The target was a DUF2188 domain-containing protein: MARKRYDVVYKLSVWTVTHAGSTVSTHSTKQYAIDAGVALAKANQPSQLIIHRSDGTIEDERTYGNDPFPPRG

The starting binder was this nanobody, numbered sequentially along its chain: EVQLVESGGGLVQAGGSLRLFCAASGFTVSDYIIAWLRQAPGKRREWVALITGSGRTFYAKSVKDRFTISRDNAKNTVSLQMNSLKPEDTAIYFCAKWGADPRSGDDSWGQGTQVTVSS

Co-folded model of the target and the binder:
């Protein structure tokens, strides 16, 4: 099963969350975009979130597994 | 102790509305991602709506424009307004607290509330 890909990128002077190259949302700050990217990646596991610097280089990669809601206890 | 308790579920006719509530204790809802998920019989749990710490909201395509997630920081609750309900929306609905770090184990969820939509 292929992992769904979300990216946090600086694009056209705004921080942007993309999925498979398409814009999902835009945000005024990097942290707001990261928070949104994390939420979407966790909601749509299995997934990967790639966080970019403003110059486009990769800052961080986060991988989310197959079950976002494992049983507690 | 972290707890999430869902309420507001019930039986409703197709086209009707329900409002679900998630009462949180042991943490502050605005510090976390809070999500509503649902699980229909024989299906995997799926995400329906979420709200980030900054208040940004996102919705699954199947519920967009019908469901609205809201947060009440003073009551430490998150709610889900469900309009134009369809039989396909029948499921147990759970609220979840998601931590930002996938490695922390800081995720929690409630026991769920049943929503049944009859035709």

Every structure and every effect on binding described here came from computation, and none was measured in an experiment.

The first step changed the binder's Ile33 to Arg in CDR1, Leu50 to His and Arg56 to Gln in CDR2, and Ala100 to Val in CDR3. Predicted affinity was lower than for the starting design. Ile33 had rested against target Val38 and Ala39, and Leu50 against Ala39, while Arg56 had hydrogen-bonded to target His27 and the Thr26 backbone. Ala100 had only grazed the target. The variant could not be placed reliably, but putting polar groups against a nonpolar helix face may have contributed.

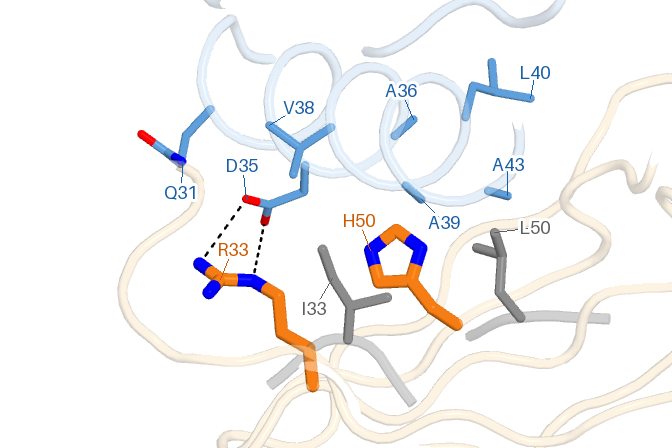
Ile33 to Arg and Leu50 to His near target Val38, Ala39 and Leu40, with old side chains gray, new ones orange and target residues blue. In every panel, a dashed line is a polar contact in that particular model; the discussion ignores those that don't recur across predictions.

Changing Asp107 to Trp, in CDR3 of the starting design, was predicted to be damaging. The aspartate had formed a salt bridge with target Lys42, which a bulky, neutral indole cannot do. Losing that charge pair was the likely cause, although the tryptophan's own contacts remained uncertain.

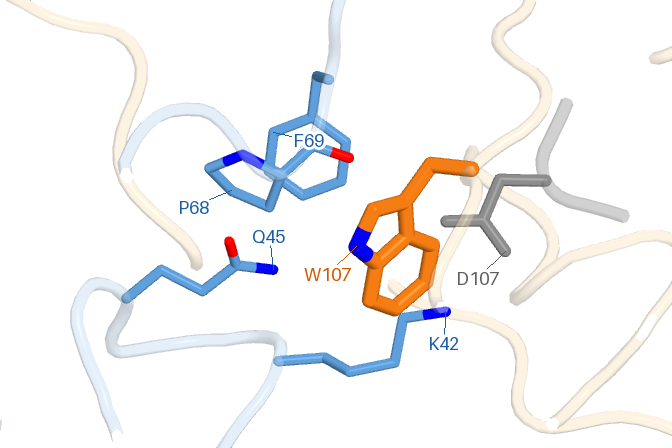
Asp107 to Trp, overlaid on the earlier design's pose, near target Lys42, Gln45 and Phe69.

The mutation Asp107 to Glu made a poorer predicted binder, with no dependable model of the complex. Glutamate keeps the negative charge but carries it one methylene further out. This suggested that the pairing with target Lys42 depended on reach and geometry as well as charge.

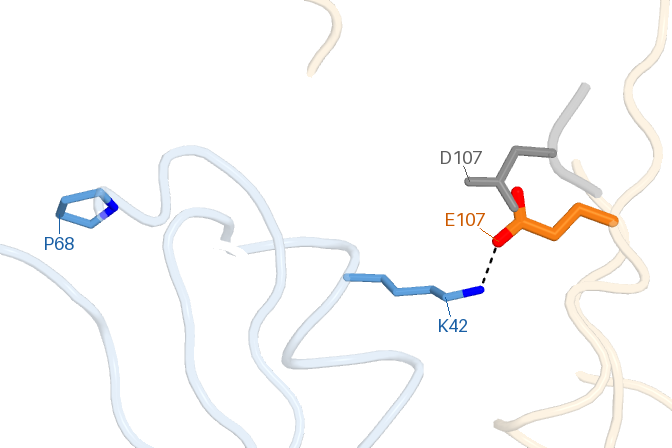
Asp107 to Glu beside target Lys42 and Pro68.

The next step combined Phe58 to Tyr in CDR2 with Ala96 to Val, Ala100 to Leu and Ser108 to Glu in CDR3. It was predicted to diminish binding. Phe58 had nestled among target Ser25, Ala36 and Leu40, and Ala96 had met target Phe69, whereas Ala100 and Ser108 had made little or no contact. Each replacement was larger, so crowding was plausible, but the modelled arrangement was too uncertain to show it.

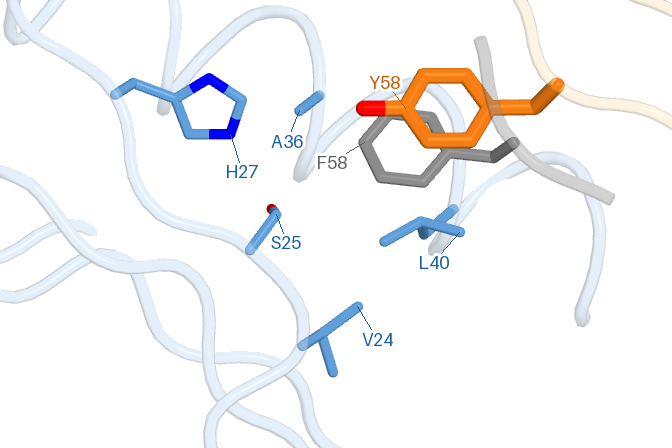
Phe58 to Tyr among target Ser25, Ala36 and Leu40.

With Thr52 to Ile and Arg56 to His in CDR2, plus Trp98 to Leu and Pro102 to Gly in CDR3, predicted affinity was lower. In the starting design, Thr52 had touched target Asp35, Arg56 had engaged the target strand at Thr26 and His27, Trp98 had covered target Lys42 and Ala43, and Pro102 had met target Tyr64. With so much altered and no trustworthy structure, no single mutation could be blamed.

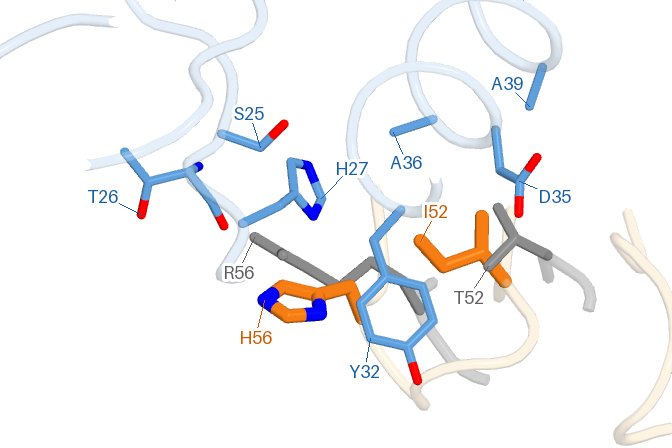
Thr52 to Ile and Arg56 to His near target Thr26, His27 and Asp35.

Thr52 to His, Ser54 to Gly, Phe58 to Tyr and Ser108 to Lys were together predicted to be damaging, so the starting design remained the current lead. The CDR2 mutations altered residues that had faced target Tyr32, Asp35, Ala36 and Leu40 along one helix, and glycine removed the side chain at Tyr32 altogether. How the variant would sit was unresolved, leaving the cause open.

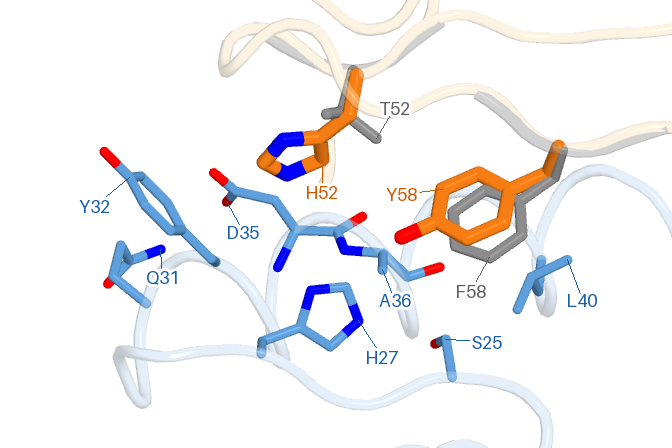
Phe58 to Tyr and Thr52 to His, overlaid on the earlier design's pose, near target Asp35, Ala36 and Leu40.

Pairing Thr52 to Ile with Ala100 to Ser gave a far better predicted binder, which became the current lead. Ile52 kept the contact with target Asp35 and extended it to Ala36, a suitable partner for a nonpolar side chain. Where Ala100 had only brushed the surface, Ser100 hydrogen-bonded to target Asp35 and made a backbone hydrogen bond with target Arg62. Elsewhere, binder Trp47 gained a hydrogen bond to target Asn44 and binder Leu50 reached target Leu40 and Ala43, although binder Pro102 left target Tyr64. The credit belonged to the pair, since neither mutation was tried alone.

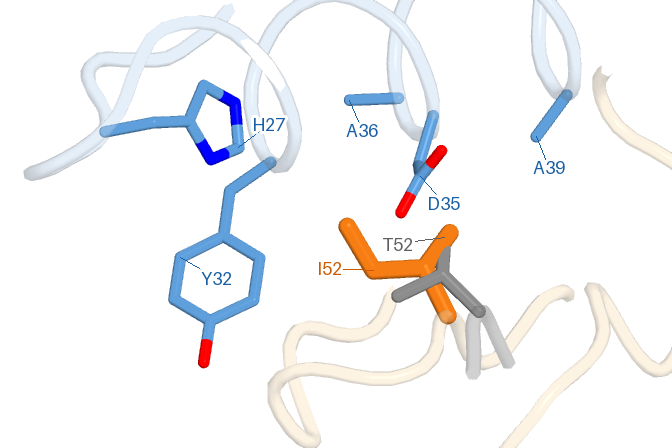
Thr52 to Ile beside target Asp35, Ala36 and Ala39.

On this new background, Leu50 to Val, Gly99 to Gln, Ser100 to Tyr and Asp107 to Glu were predicted to diminish binding sharply. No reliable complex emerged, but the old contacts suggested several costs. Valine shortened a side chain that had spanned target Ala39, Leu40 and Ala43, and tyrosine put a large ring where serine had bonded to target Asp35. The other mutations both altered partners of target Lys42.

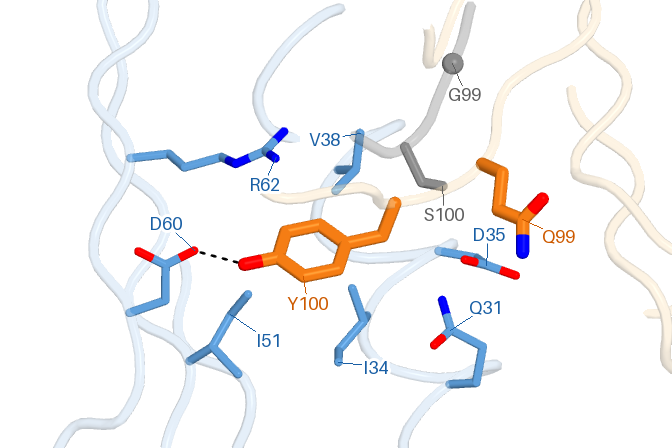
Ser100 to Tyr and Gly99 to Gln near target Asp35, Val38 and Arg62.

The single CDR3 mutation Asp101 to Gly was predicted to be advantageous and was carried forward. The aspartate had made no lasting contact, and the glycine only skimmed target Arg62. Its neighbour Ser100, however, now settled against target Asp35 and Val38, while binder Pro102 eased away from Arg62. Glycine's backbone freedom may have let the loop fit more closely, and removing a negative charge near Asp35 may also have helped.

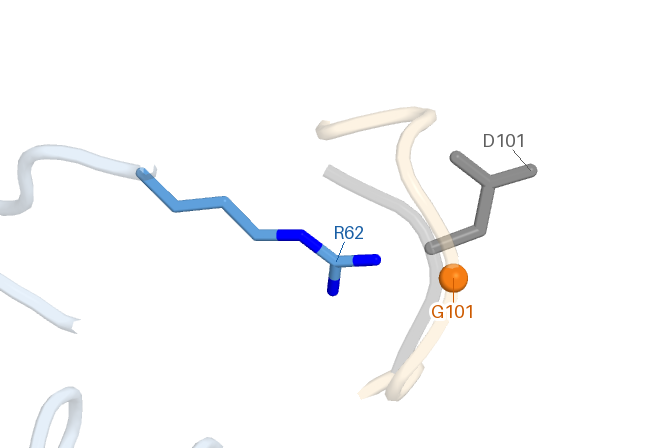
Asp101 to Gly beside target Arg62.

Predicted affinity was much lower after Phe58 to Leu and Gly99 to Asp. Leucine still touched target Leu40 but no longer reached Ser25 or Ala36, as the broad aromatic ring had. Binder Leu50 also lost target Leu40 and Ala43, although binder Ile33 gained target Asp35. Asp99 preserved the backbone hydrogen bond to target Lys42, so thinner nonpolar packing was the more visible explanation.

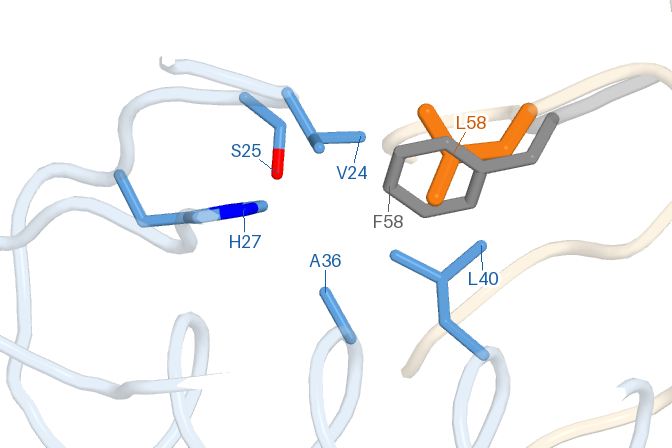
Phe58 to Leu among target Ser25, Ala36 and Leu40.

A step comprising Ile52 to Thr, Gly53 to Arg, Arg56 to Gln and Trp98 to Phe produced a far poorer predicted binder. The nanobody shifted on the target, with Arg53 forming a salt bridge to target Asp35 and Gln56 a hydrogen bond to target His27. However, Thr52 scarcely reached the helix, Phe98 lacked tryptophan's contact with target Ala39, and binder Ser100 lost its hydrogen bond to Asp35. The new polar interactions apparently could not repay the loss of the existing fit.

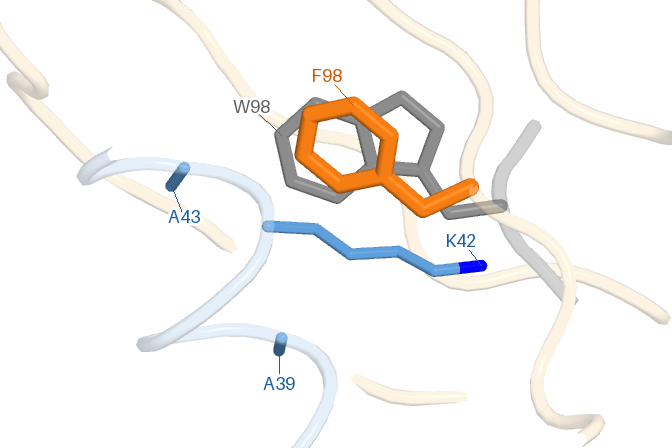
Trp98 to Phe against target Ala39, Lys42 and Ala43.

Phe58 to Leu, this time with Gly99 to Trp, was predicted to be severely damaging. Leu58 again kept only target Leu40, and position 99 again retained its backbone bond to target Lys42. Binder Leu50 lost target Leu40 and Ala43, and binder Trp47 lost its bond to target Asn44. The repeated pattern pointed to the missing ring at 58, though a cost from the bulky tryptophan could not be excluded.

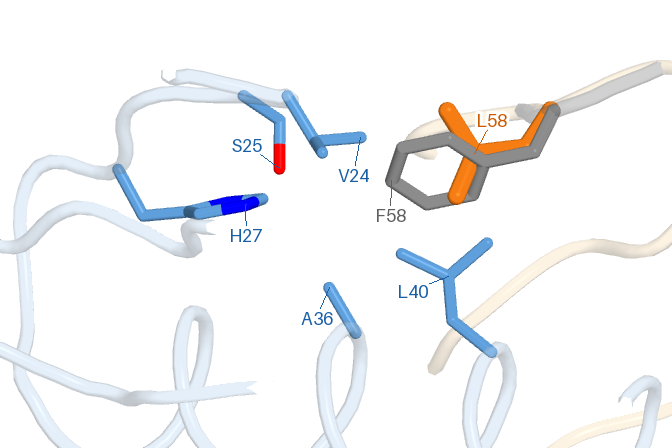
Phe58 to Leu with target Val24, Ser25, His27, Ala36 and Leu40.

Within CDR3, Ser100 to Phe and Ser104 to Asn left predicted affinity far lower than that of the current lead. Phe100 still touched target Asp35 and kept the backbone bond to target Arg62, but it had no hydroxyl to offer the carboxylate and no longer met target Val38. New hydrogen bonds joined Asn104 to target Gln45 and binder Gly101 to target Tyr64. They seemingly counted for less than having a small hydrogen-bond donor beside Asp35.

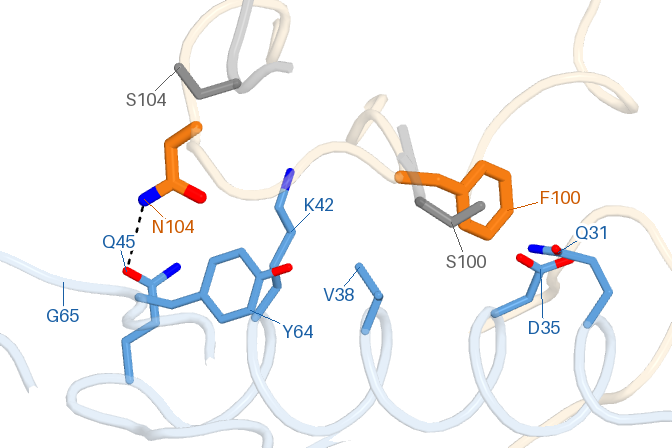
Ser100 to Phe and Ser104 to Asn near target Asp35, Val38 and Gln45.

Ile52 to Tyr with Ser100 to Gly was predicted to diminish binding greatly. The variant had no credible placement, so any explanation rested on the former contacts. Tyrosine may have been too large for the space isoleucine occupied at target Asp35 and Ala36, while glycine removed the hydroxyl that had bonded to Asp35.

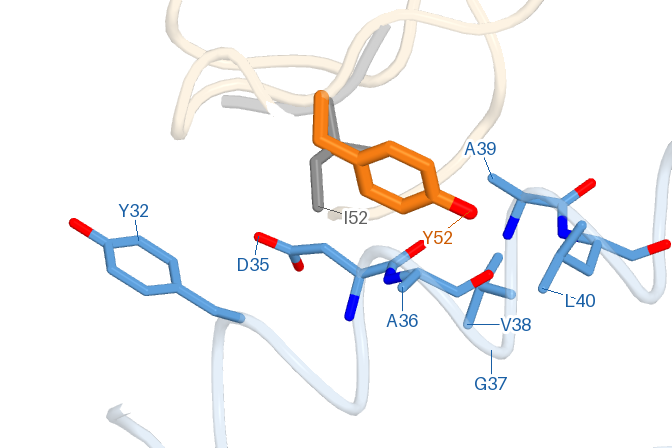
Ile52 to Tyr, overlaid on the earlier design's pose, near target Asp35, Ala36 and Ala39.

The variant carrying Ile52 to Val and Pro102 to Ile was a poorer predicted binder. Valine, one carbon smaller, held on to target Asp35 but fell short of Ala36. Ile102 found target Gln31 and Asp35, whereas proline had hardly touched the target. Meanwhile binder Ser100 lost its close fit against target Asp35 and Val38 and its backbone bond to Arg62, suggesting that the new contacts came at the expense of the neighbouring loop.

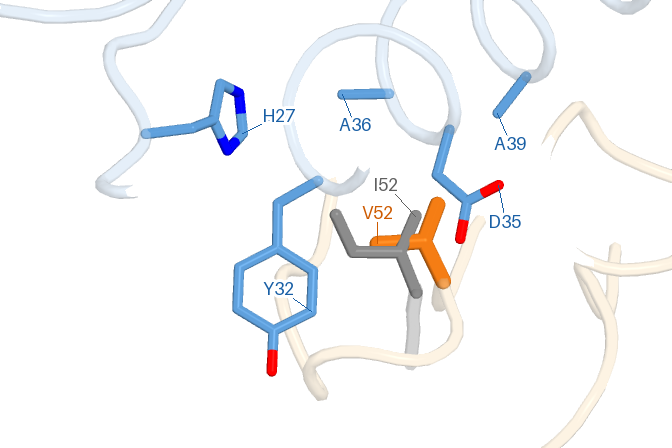
Ile52 to Val beside target Asp35 and Ala36.

Changing Trp98 to Leu and Gly99 to Asp was predicted to be highly damaging. The indole had lain across target Ala39, Lys42 and Ala43, but leucine made no consistent contact at all. Although the backbone bond from position 99 survived, binder Trp47 lost target Asn44 and binder Leu50 lost target Leu40 and Ala43. Tryptophan's broad face probably mattered, but Asp99 had accompanied the same Leu50 losses before and may have shared the responsibility.

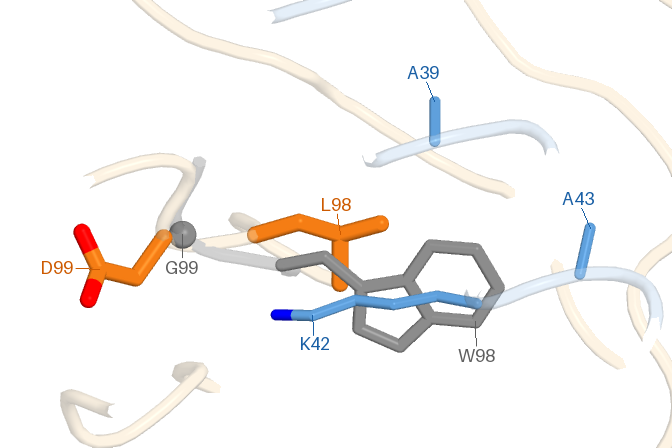
Trp98 to Leu and Gly99 to Asp against target Ala39, Lys42 and Ala43.

After Ile52 to Leu and Ser100 to Ala, predicted affinity was much lower. Leu52 touched target Asp35 and Ala36 just as isoleucine had, though binder Leu50 slipped off target Leu40. Ala100 kept the backbone bond to target Arg62 but gave up the hydrogen bond to Asp35 and the contact with Val38. The missing hydroxyl was the clearest chemical loss, yet the different branching of leucine could also have counted.

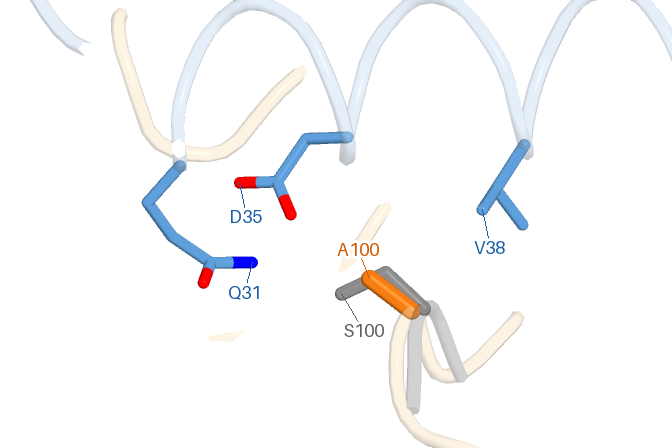
Ser100 to Ala near target Gln31, Asp35 and Val38.

Another step brought together Gly53 to Gln and Arg56 to Phe in CDR2 with Gly99 to Ser and Ser104 to Asp in CDR3. It was predicted to boost binding, and all four mutations entered the current lead. Gln53 leaned on target Asp35, where glycine had made no stable contact. Phe56 gave up arginine's hydrogen bond to the target Thr26 backbone and lay against Ser25 and His27. Ser99 kept the backbone bond to target Lys42, and position 104 still made no steady contact. The added packing in CDR2 was a plausible source of the gain, though it was not isolated.

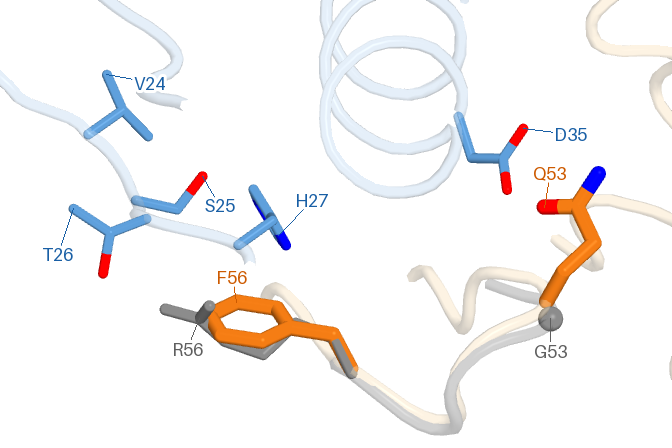
Arg56 to Phe and Gly53 to Gln near target Ser25, His27 and Asp35.

Introducing Gln53 to Arg and Phe58 to Leu into that design made a much poorer predicted binder. Arg53 formed a salt bridge with target Asp35, but Leu58 once more lost target Ser25 and Ala36, and binder Leu50 lost target Ala43. Extra contacts from binder Ile33 and Trp47 did not compensate. Leu58 had now fared badly with three different partners, strengthening the inference that this site favored phenylalanine.

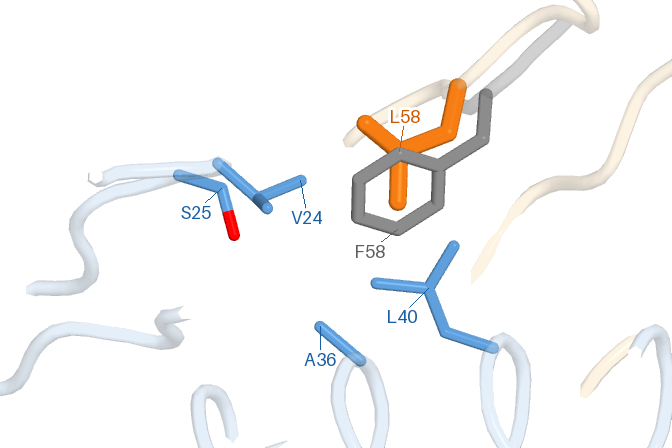
Phe58 to Leu near target Val24, Ser25, Ala36 and Leu40.

The best design overall, a far better predicted binder than the start and one with a confidently modelled interface, carried Thr52 to Ile, Gly53 to Gln, Arg56 to Phe, Gly99 to Ser, Ala100 to Ser, Asp101 to Gly and Ser104 to Asp.

Its sequence was: EVQLVESGGGLVQAGGSLRLFCAASGFTVSDYIIAWLRQAPGKRREWVALIIQSGFTFYAKSVKDRFTISRDNAKNTVSLQMNSLKPEDTAIYFCAKWSSGPRDGDDSWGQGTQVTVSS

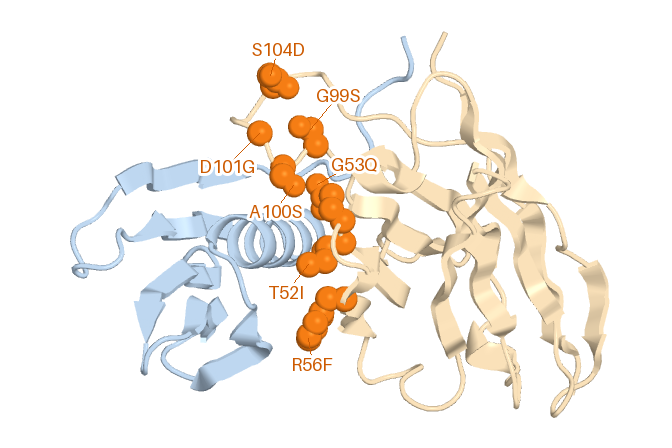
The whole final complex, with the target pale blue, the binder pale orange and side chains that differ from the start as orange spheres.

Taken together, the predictions favored a binder that covered the target helix from Asp35 to Ala43 with closely fitting nonpolar side chains. On the binder, that meant aliphatic residues at Ile33, Leu50 and Ile52, with broad aromatic ones at Phe58 and Trp98. Binder Phe56 extended the cover to the target strand at Ser25 and His27, and a neutral Gln53 rested on target Asp35. The framework contributed through Trp47 at target Ala43 and Asn44, and through Leu37 and Arg45 at target Phe69, though these positions were never varied.

The favored polar contacts came mainly from CDR3: a small hydroxyl side chain at 100 for target Asp35, aspartate specifically at 107 for target Lys42, and backbone hydrogen bonds to target Lys42 and Arg62, with a small residue at 99 and glycine at 101.

The predictions disfavored lengthening Asp107 or replacing it with a neutral ring. They also went against designs with smaller side chains at binder positions 58 or 98, tyrosine at 58, polar residues at 33 and 50, alternatives to Ile52 or Ser100, bulky or acidic residues at 99, or arginine at 53 despite its salt bridge. Only the preferences at 101 and 107 rested on single mutations, and the others were inferred from mutations made in combination.